The binder covers a surface of strands and flanking loops on an SH3 domain-containing protein from Schistocephalus solidus, where exposed phenylalanines and leucines lie among charged and polar residues. The binder is an antibody Fv.

Target: MYNRLQSEKNEGVVPFCSRVFPVPVNAIAVKSRTPSLFATDQLKVEEGVEVVVQKILRNGFCEAIRKDTKALGFLPINYLKFAL

Starting design: VH: EVQLQQPGPVLVKPGASVRMSCKASGYTFTNDAMNWVKQSHGKSLEWIGIIIFENGEIKYNQKFKGKATLTVDTSSSTAYMELNSLTSEDSAVYYCTRKFVPSLSDLGKLYWGQGTSVTVSS VL: DVVLTQTPLSLPVNIGDQASISCKSTKSASLDDPSGYPDWYLQKPGQSPQLLIYLVSDRYSGVPDRFSGSGSGTDFTLKISRVEAEDLGVYYCFQSADGLTFGSGTKLEIK

Folding the sequences together gives this model.
């Protein structure tokens, strides 16, 4: 399952599959997201920011770390294009 | 194990004010915020407000605007809440709690103080 | 503001029973705004609340697999497949991101 997902072409978004996506994995933000200032466990990203995805959650979020700042938090996986 | 230190019980007179502290142990990381929560005996938890350590920005639950005042002292990693014009309805346990994410294992977790019991007696 | 409504408010059970607790939110959950994705907490007497489930369905580290969360939209459920004595207390659904909102609580207690 994982290898098929990695080989599938999906321009900027890998289809979610909670059990087959090996982590950690590199990804790049394909759109910007600015959470509320008070949502301190959510990750702010700008388009083009590189992250490492550490965990994929069942509800379509991931746990990720920005490579540039080392900031970490929750991020929807549809904001990411996964690097192969 | 307790990372948030709150003072013990206080007894205050109606009409007075009380200021309570919440000291975070260790370093305070970027994007820290402190929440305050009220729990009256036998009742559910009520959120009072949140303050950002770094810049002092605050959001209050509308119910507590004018009743509670939140501040921080970043040099001592301490958050404060002041309650004014106290009445018997203000008698409760007051918790500080934070979403603090120094590592991935802390995502989704609130860290709680042990609570400060406030009793307003006539 | 978001309101979280829990049912039932009191849930008497025998040890070994399955328990089910409902949480309804006035705000629909979405991937763009996760504040509608509730967590579940247990508060035992004399203790601060402890996290069981975050973001609807993901168990926090060390939480037994007899606890499970599910739901979508505005309707969310916590289930305990086999209640044990250590599970007794008050369960809260809870959402955070732009402040904290707690449900009214569900007291799980022995019949």
């Amino acid at each position: 399952m994982y290898n098929r997902l990695q080989s599938e072409k999906n321009e900027g978004v890998v289809p979610f599959c909670s059990r087959v996506f090996p982590v950690p994995v590199n990804a790049i933000a394909v759109k910007s997201r600015t959470p509320s200032l008070f949502a301190t466990d959510q990750l702010k990203v700008e388009e083009g920011v590189e992250v490492v995805v550490q965990k994929i959650l069942r509800n379509g979020f991931c746990e990720a770390i920005r490579k540039d700042t080392k900031a970490l938090g929750f991020l929807p996986i549809n904001y990411l294009k996964f690097a192969l | 194990e307790v990372q948030l230190q709150q003072p013990g019980p206080v007894l205050v007179k109606p009409g007075a004010s009380v200021r309570m502290s919440c000291k975070a142990s260790g370093y305070t990381f970027t994007n820290d915020a402190m929440n305050w929560v009220k729990q009256s005996h036998g009742k559910s938890l009520e959120w009072i407000g949140i303050i950002i350590f770094e810049n002092g920005e605050i959001k209050y639950n509308q119910k507590f605007k004018g009743k509670a005042t939140l501040t921080v002292d970043t040099s001592s990693s301490t958050a404060y809440m002041e309650l004014n014009s106290l009445t018997s309805e203000d008698s409760a346990v007051y918790y500080c709690t934070r979403k603090f994410v120094p590592s991935l294992s802390d995502l989704g977790k609130l860290y709680w103080g042990q609570g400060t019991s406030v009793t307003v007696s006539s | 503001d978001v309101v979280l409504t829990q049912t039932p408010l009191s849930l008497p059970v025998n040890i070994g029973d399955q328990a089910s607790i409902s949480c309804k939110s006035t705000k629909s959950a979405s991937l763009d705004d996760p504040s509608g994705y509730p967590d579940w907490y247990l508060q035992k007497p004399g203790q601060s609340p402890q996290l069981l489930i975050y973001l609807v369905s993901d168990r926090y580290s060390g939480v037994p697999d007899r606890f499970s969360g599910s739901g979508s939209g505005t309707d969310f459920t916590l289930k305990i497949s086999r209640v044990e004595a250590e599970d007794l207390g008050v369960y809260y659904c809870f959402q955070s991101a732009d402040g904290l909102t707690f449900g009214s609580g569900t007291k799980l207690e022995i019949k």

Binder residues carry the label heavy or light, and unlabelled residues belong to the target. Numbering runs sequentially along each chain, not by an antibody scheme. At the start, heavy CDR-H2 meets Leu37 and Phe38, CDR-H3 reaches from Asp41 to the strand bearing Leu72 and Phe74, and the light chain covers Leu57, Asn59 and Phe61. All structures, and all verdicts on whether binding rises, falls or holds, are computed rather than measured.

## Step 1

Heavy I52A, L104T and L110R with light A97G rank worse than the start and are dropped. Heavy Ile52 rests against Leu37 and Phe38, whereas alanine only grazes Leu37. Heavy Leu104 covers Gln54, Ile65 and Leu72, whereas threonine only brushes Leu72. Light Gly97 loses a backbone hydrogen bond to Ala39, and heavy 110 has no stable contact either way. Lost hydrophobic packing is a plausible cause, though no mutation is isolated.

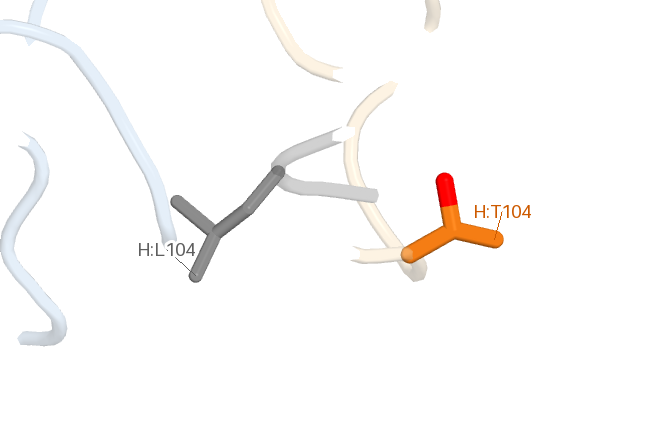
Heavy L104T, with the old binder laid onto the new pose and no target residue near enough to draw; close-ups show old side chains gray, new ones orange and target residues blue. The close-ups each come from a single predicted structure, whose polar contacts are dashed; the description keeps to bonds found in a majority of the models.

## Step 2

Heavy L107R alone is predicted to impair binding greatly, so the start remains the running best. The leucine nestles against Asp41, Glu63, Leu72, Gly73 and Phe74. Arginine keeps Phe74 and forms a salt bridge with Glu63, but leaves Asp41, Leu72 and Gly73 and brings its positive charge up against Lys55. Light Tyr54 also loses hydrogen bonds to Lys55 and Glu63. The salt bridge apparently cannot repay these costs.

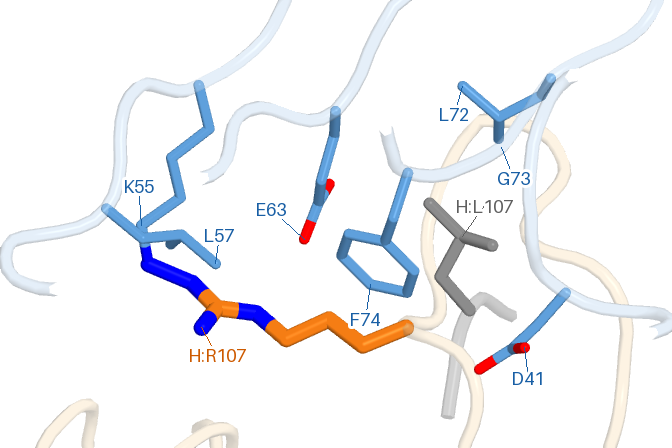
Heavy L107R among target Asp41, Lys55, Glu63, Leu72 and Phe74.

## Step 3

Heavy F100L, P102T and L104V are computed to be favorable and together become the running best. Heavy Val104 retains Gln54 and Leu72 and trades Ile65 for Lys55. Heavy 100 still has no stable contact, and heavy 102 still skims Leu72. Elsewhere, heavy Glu57 gains Phe38 while heavy Val101 loses Leu72. These small exchanges do not clearly explain the gain.

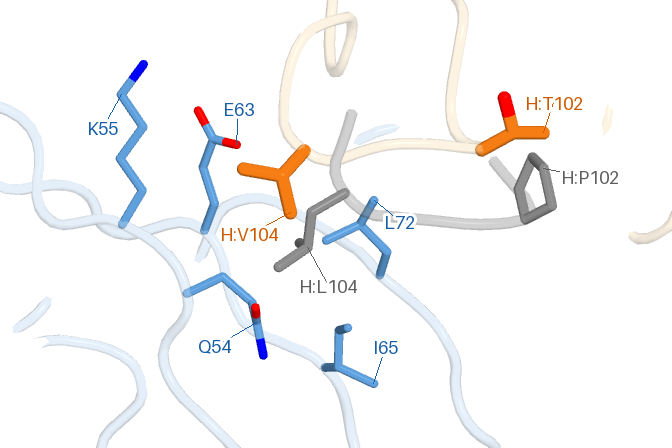
Heavy L104V and P102T with target Gln54, Lys55, Ile65 and Leu72.

## Step 4

Light Y54F leaves predicted binding about unchanged and is not adopted. This framework tyrosine hydrogen-bonds to Lys55 and lies against Leu57 and Phe74, while phenylalanine keeps only Phe74. The hydroxyl seems to add little, perhaps because a surface hydrogen bond competes with water.

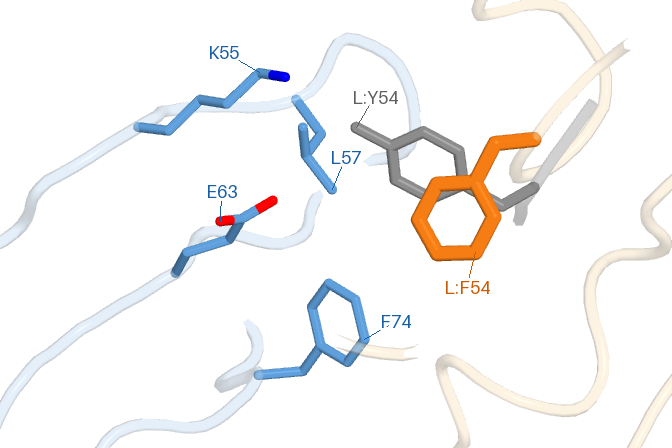
Light Y54F with target Lys55, Leu57, Glu63 and Phe74.

## Step 5

Heavy I58E, L107E and G108L with light Y54F rank far worse and are discarded. The pose shifts, and heavy Glu107 holds none of the leucine's contacts. Heavy 58 loses a faint touch on Phe38, heavy 108 still grazes Asp41 and Phe74, and light Phe54 again keeps only Phe74. A carboxylate probably suits this site poorly, given its hydrophobic floor and the acidic Asp41 and Glu63, although the other mutations may contribute.

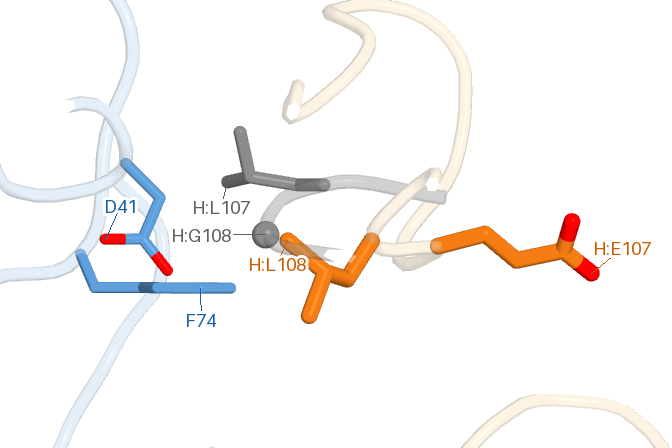
Heavy L107E and G108L with target Asp41 and Phe74, the old binder laid onto the new pose.

## Step 6

Combining heavy I50L and L107R with light L55I and D98M is computed to be strongly unfavorable, and the running best stands. In a shifted pose, heavy Arg107 again sits near the like charge of Lys55 and packs only against Phe74. Heavy Leu50 retains Phe38, light Ile55 keeps Asn59 but swaps Phe74 for Phe61, and light Met98 loses a hydrogen bond to Ser36. Step 2 suggests that the arginine could account for much of the decline.

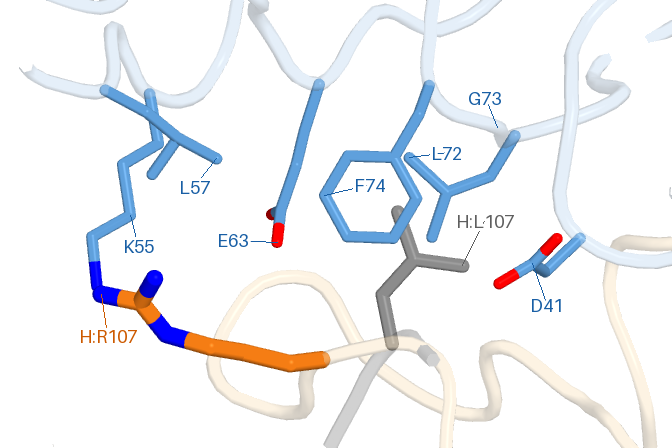
Heavy L107R near target Lys55, Glu63, Leu72 and Phe74.

## Step 7

Heavy E57V ranks level with the running best and is not kept. Glutamate and valine both lie against Leu37 and Phe38, which suggests that this contact relies on side-chain carbons more than on charge.

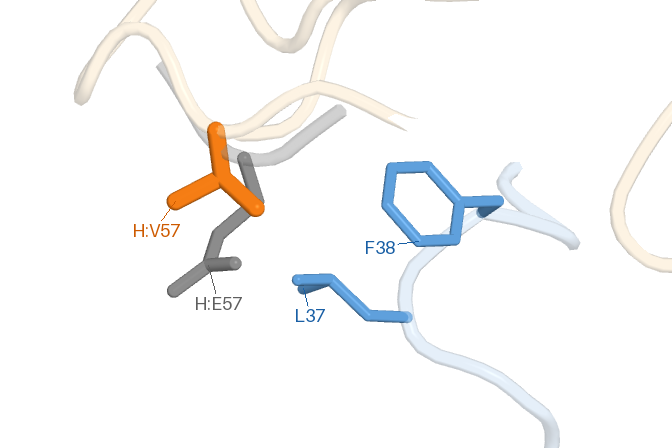
Heavy E57V beside target Leu37 and Phe38.

## Step 8

Light Y37F, L55W and V56I are predicted to impair binding severely and are dropped. Light Trp55 adds Leu57 and Phe61 to the leucine's packing partners but loses the backbone hydrogen bond to Asn59. Light Phe37 leaves Phe61 and only brushes Asn59, while light 56 has no stable contact. Heavy Leu107 also loses Asp41. The bulky indole may disturb the surrounding fit, but its effect is not isolated.

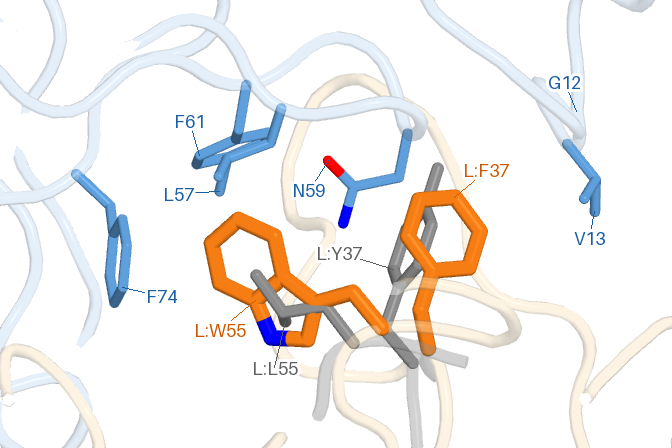
Light L55W and Y37F with target Leu57, Asn59, Phe61 and Phe74.

## Step 9

Heavy I52V with light P34Q and L55P is computed to be roughly neutral, so nothing carries forward. Heavy Val52 holds both Leu37 and Phe38, unlike the earlier alanine. Light Gln34 keeps Phe61 and exchanges Gln42 for Phe74. Light Pro55 still meets Asn59 but gives up Phe74 and the backbone hydrogen bond. Losing that bond is therefore unlikely to explain step 8 by itself.

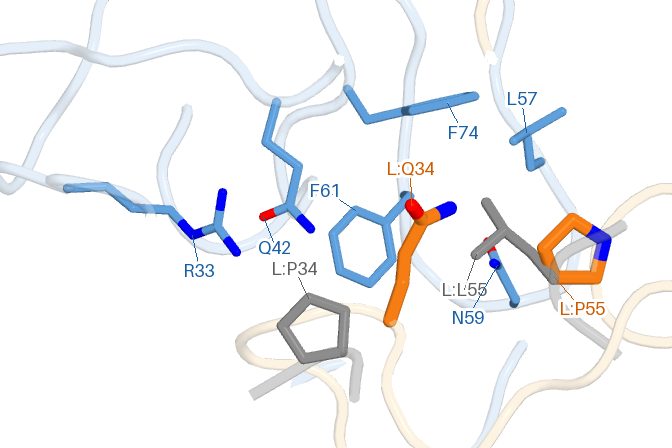
Light P34Q and L55P with target Gln42, Asn59, Phe61 and Phe74.

## Step 10

With heavy V101W and light A29K and P34H, the design ranks worse and is set aside. Heavy 101 moves its contact from Asp41 to Thr40 and Leu72. Light His34 keeps Phe61 but loses Gln42, light 29 finds no lasting partner, and heavy Val104 loses Lys55. The larger side chains may fit less well around Asp41 and Gln42, though the contacts point to no single cause.

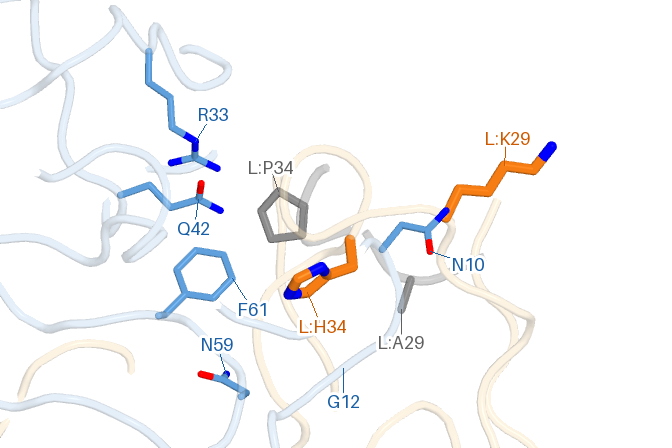
Light P34H and A29K with target Asn10, Arg33, Gln42 and Phe61.

## Step 11

Heavy K99T, V101S and G108L with light Y37W are computed to be highly unfavorable and are rejected. In the running best, heavy Lys99 forms a salt bridge with Asp41, heavy Val101 packs against that aspartate, heavy Gly108 skims Asp41 and Phe74, and light Tyr37 meets Phe61. The variant cannot be placed reliably, so its contacts are unknown. Removing Asp41's charge partner and adding bulk are both possible causes.

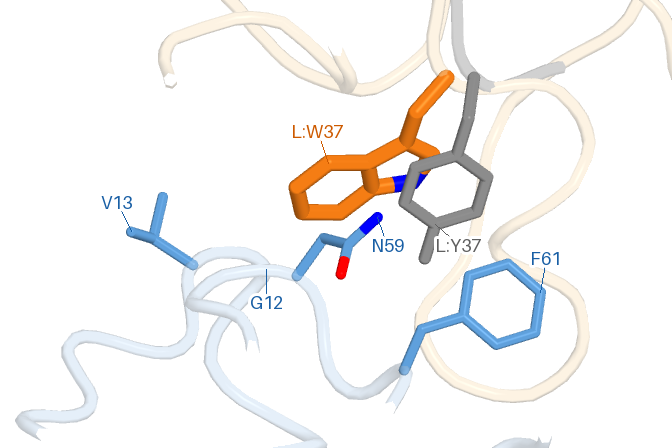
Light Y37W with target Gly12, Val13, Asn59 and Phe61.

## Step 12

Predicted binding holds steady with light A97L, which is not retained. The alanine now only grazes Phe38 and Ala39, and leucine makes no stable contact, so the extra carbons seem to go unused. Elsewhere, light Asp58 gains a salt bridge with Arg58 while light Leu55 loses Phe74.

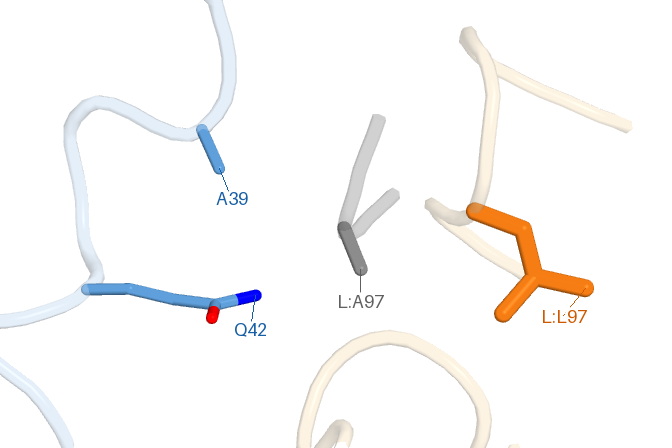
Light A97L near target Ala39 and Gln42.

## Step 13

Heavy L107Y and G108N with light Y37F and V56M rank far worse, leaving the running best in place. Heavy Tyr107 keeps Glu63 and Leu72 but loses Asp41, Gly73 and Phe74. Heavy Asn108 just brushes Asp41, light Phe37 stays on Phe61, and light Met56 skims Asn59. Heavy Val104 also loses Lys55 and Leu72. A flat, polar-tipped ring may fit poorly where branched leucine sits, though the mutations are not separated.

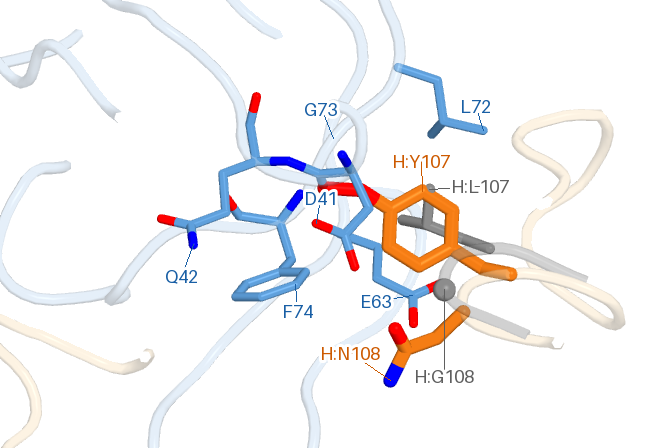
Heavy L107Y and G108N with target Asp41, Glu63, Leu72 and Phe74.

## Step 14

Light S30L is predicted to improve binding and joins the running best. The serine in this CDR-L1 position has no stable contact, and leucine touches Phe61 only lightly. The gain belongs to this one mutation, but so faint a contact hardly explains it.

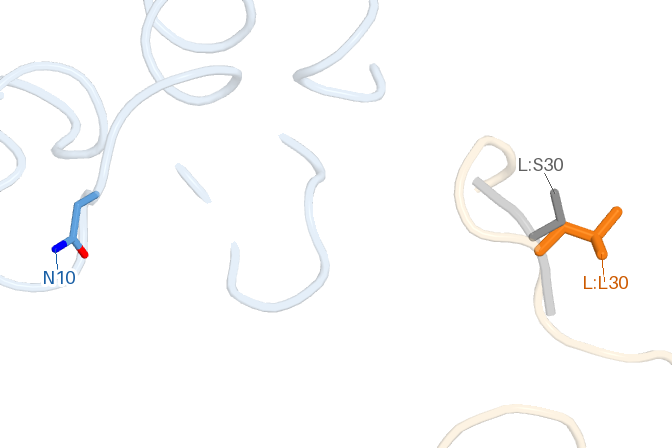
Light S30L with target Asn10.

## Step 15

Heavy A33V and I50S with light L31S and Y60F rank better, and all are carried forward. In CDR-H1, heavy Ala33 only grazes Thr40, whereas valine packs against both Thr40 and Phe38. Heavy Ser50 retains Phe38, light 31 still skims Phe61, and light 60 has no stable contact. Heavy Val101 gains Thr40, although heavy Glu57 loses Leu37 and light Arg59 approaches the like-charged Arg58. Fuller packing around Phe38 and Thr40 may underlie the gain, but the credit stays with the group.

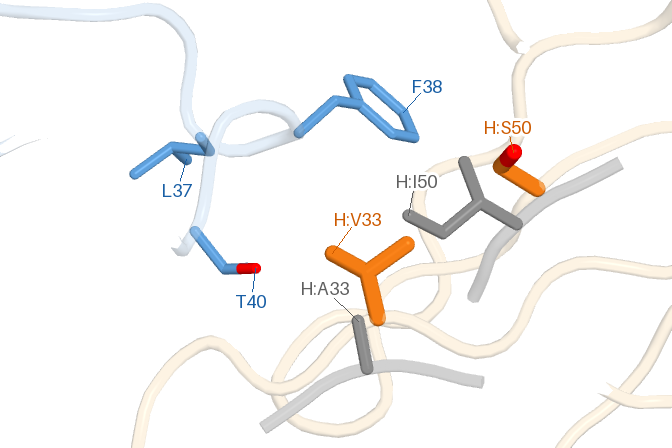
Heavy A33V and I50S with target Leu37, Phe38 and Thr40.

## The resulting design

The step 15 design is the overall best. It ranks far better than the start and has a confidently predicted interface. It carries heavy A33V, I50S, F100L, P102T and L104V, with light S30L, L31S and Y60F.

Final design: VH: EVQLQQPGPVLVKPGASVRMSCKASGYTFTNDVMNWVKQSHGKSLEWIGSIIFENGEIKYNQKFKGKATLTVDTSSSTAYMELNSLTSEDSAVYYCTRKLVTSVSDLGKLYWGQGTSVTVSS VL: DVVLTQTPLSLPVNIGDQASISCKSTKSALSDDPSGYPDWYLQKPGQSPQLLIYLVSDRFSGVPDRFSGSGSGTDFTLKISRVEAEDLGVYYCFQSADGLTFGSGTKLEIK

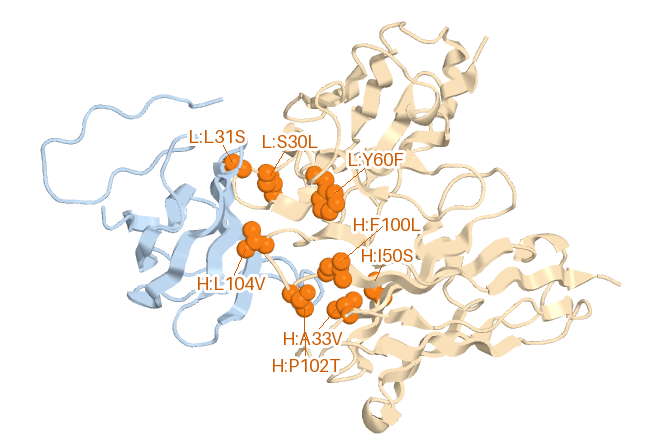
The whole final complex, with the target pale blue, the binder pale orange and side chains that differ from the start as orange spheres.

## What this target wants

The predictions most clearly favor leucine at heavy 107, against Leu72, Gly73 and Phe74. Arginine alone ranks far worse there, as do combinations containing glutamate or tyrosine. Nearby, the favored design has valines at heavy 101 and 104, glycine at heavy 108, and heavy Lys99 paired with Asp41, although none of these is tested alone.

Around Leu37, Phe38 and Thr40, the predictions favor modest aliphatic packing, with valine at heavy 33, accompanied by serine at heavy 50, and isoleucine or valine at heavy 52. Heavy 57 accepts glutamate or valine. Over Asn59, Phe61 and Phe74, the favored design uses light Tyr37, light Leu55 and an aromatic ring at light 54 whose hydroxyl appears optional. Leucine is preferred to serine at light 30.

The predictions argue against charge at heavy 107 and, more tentatively, against alanine at heavy 52, threonine at heavy 104, larger residues at heavy 108, and tryptophan at heavy 101, light 37 or light 55.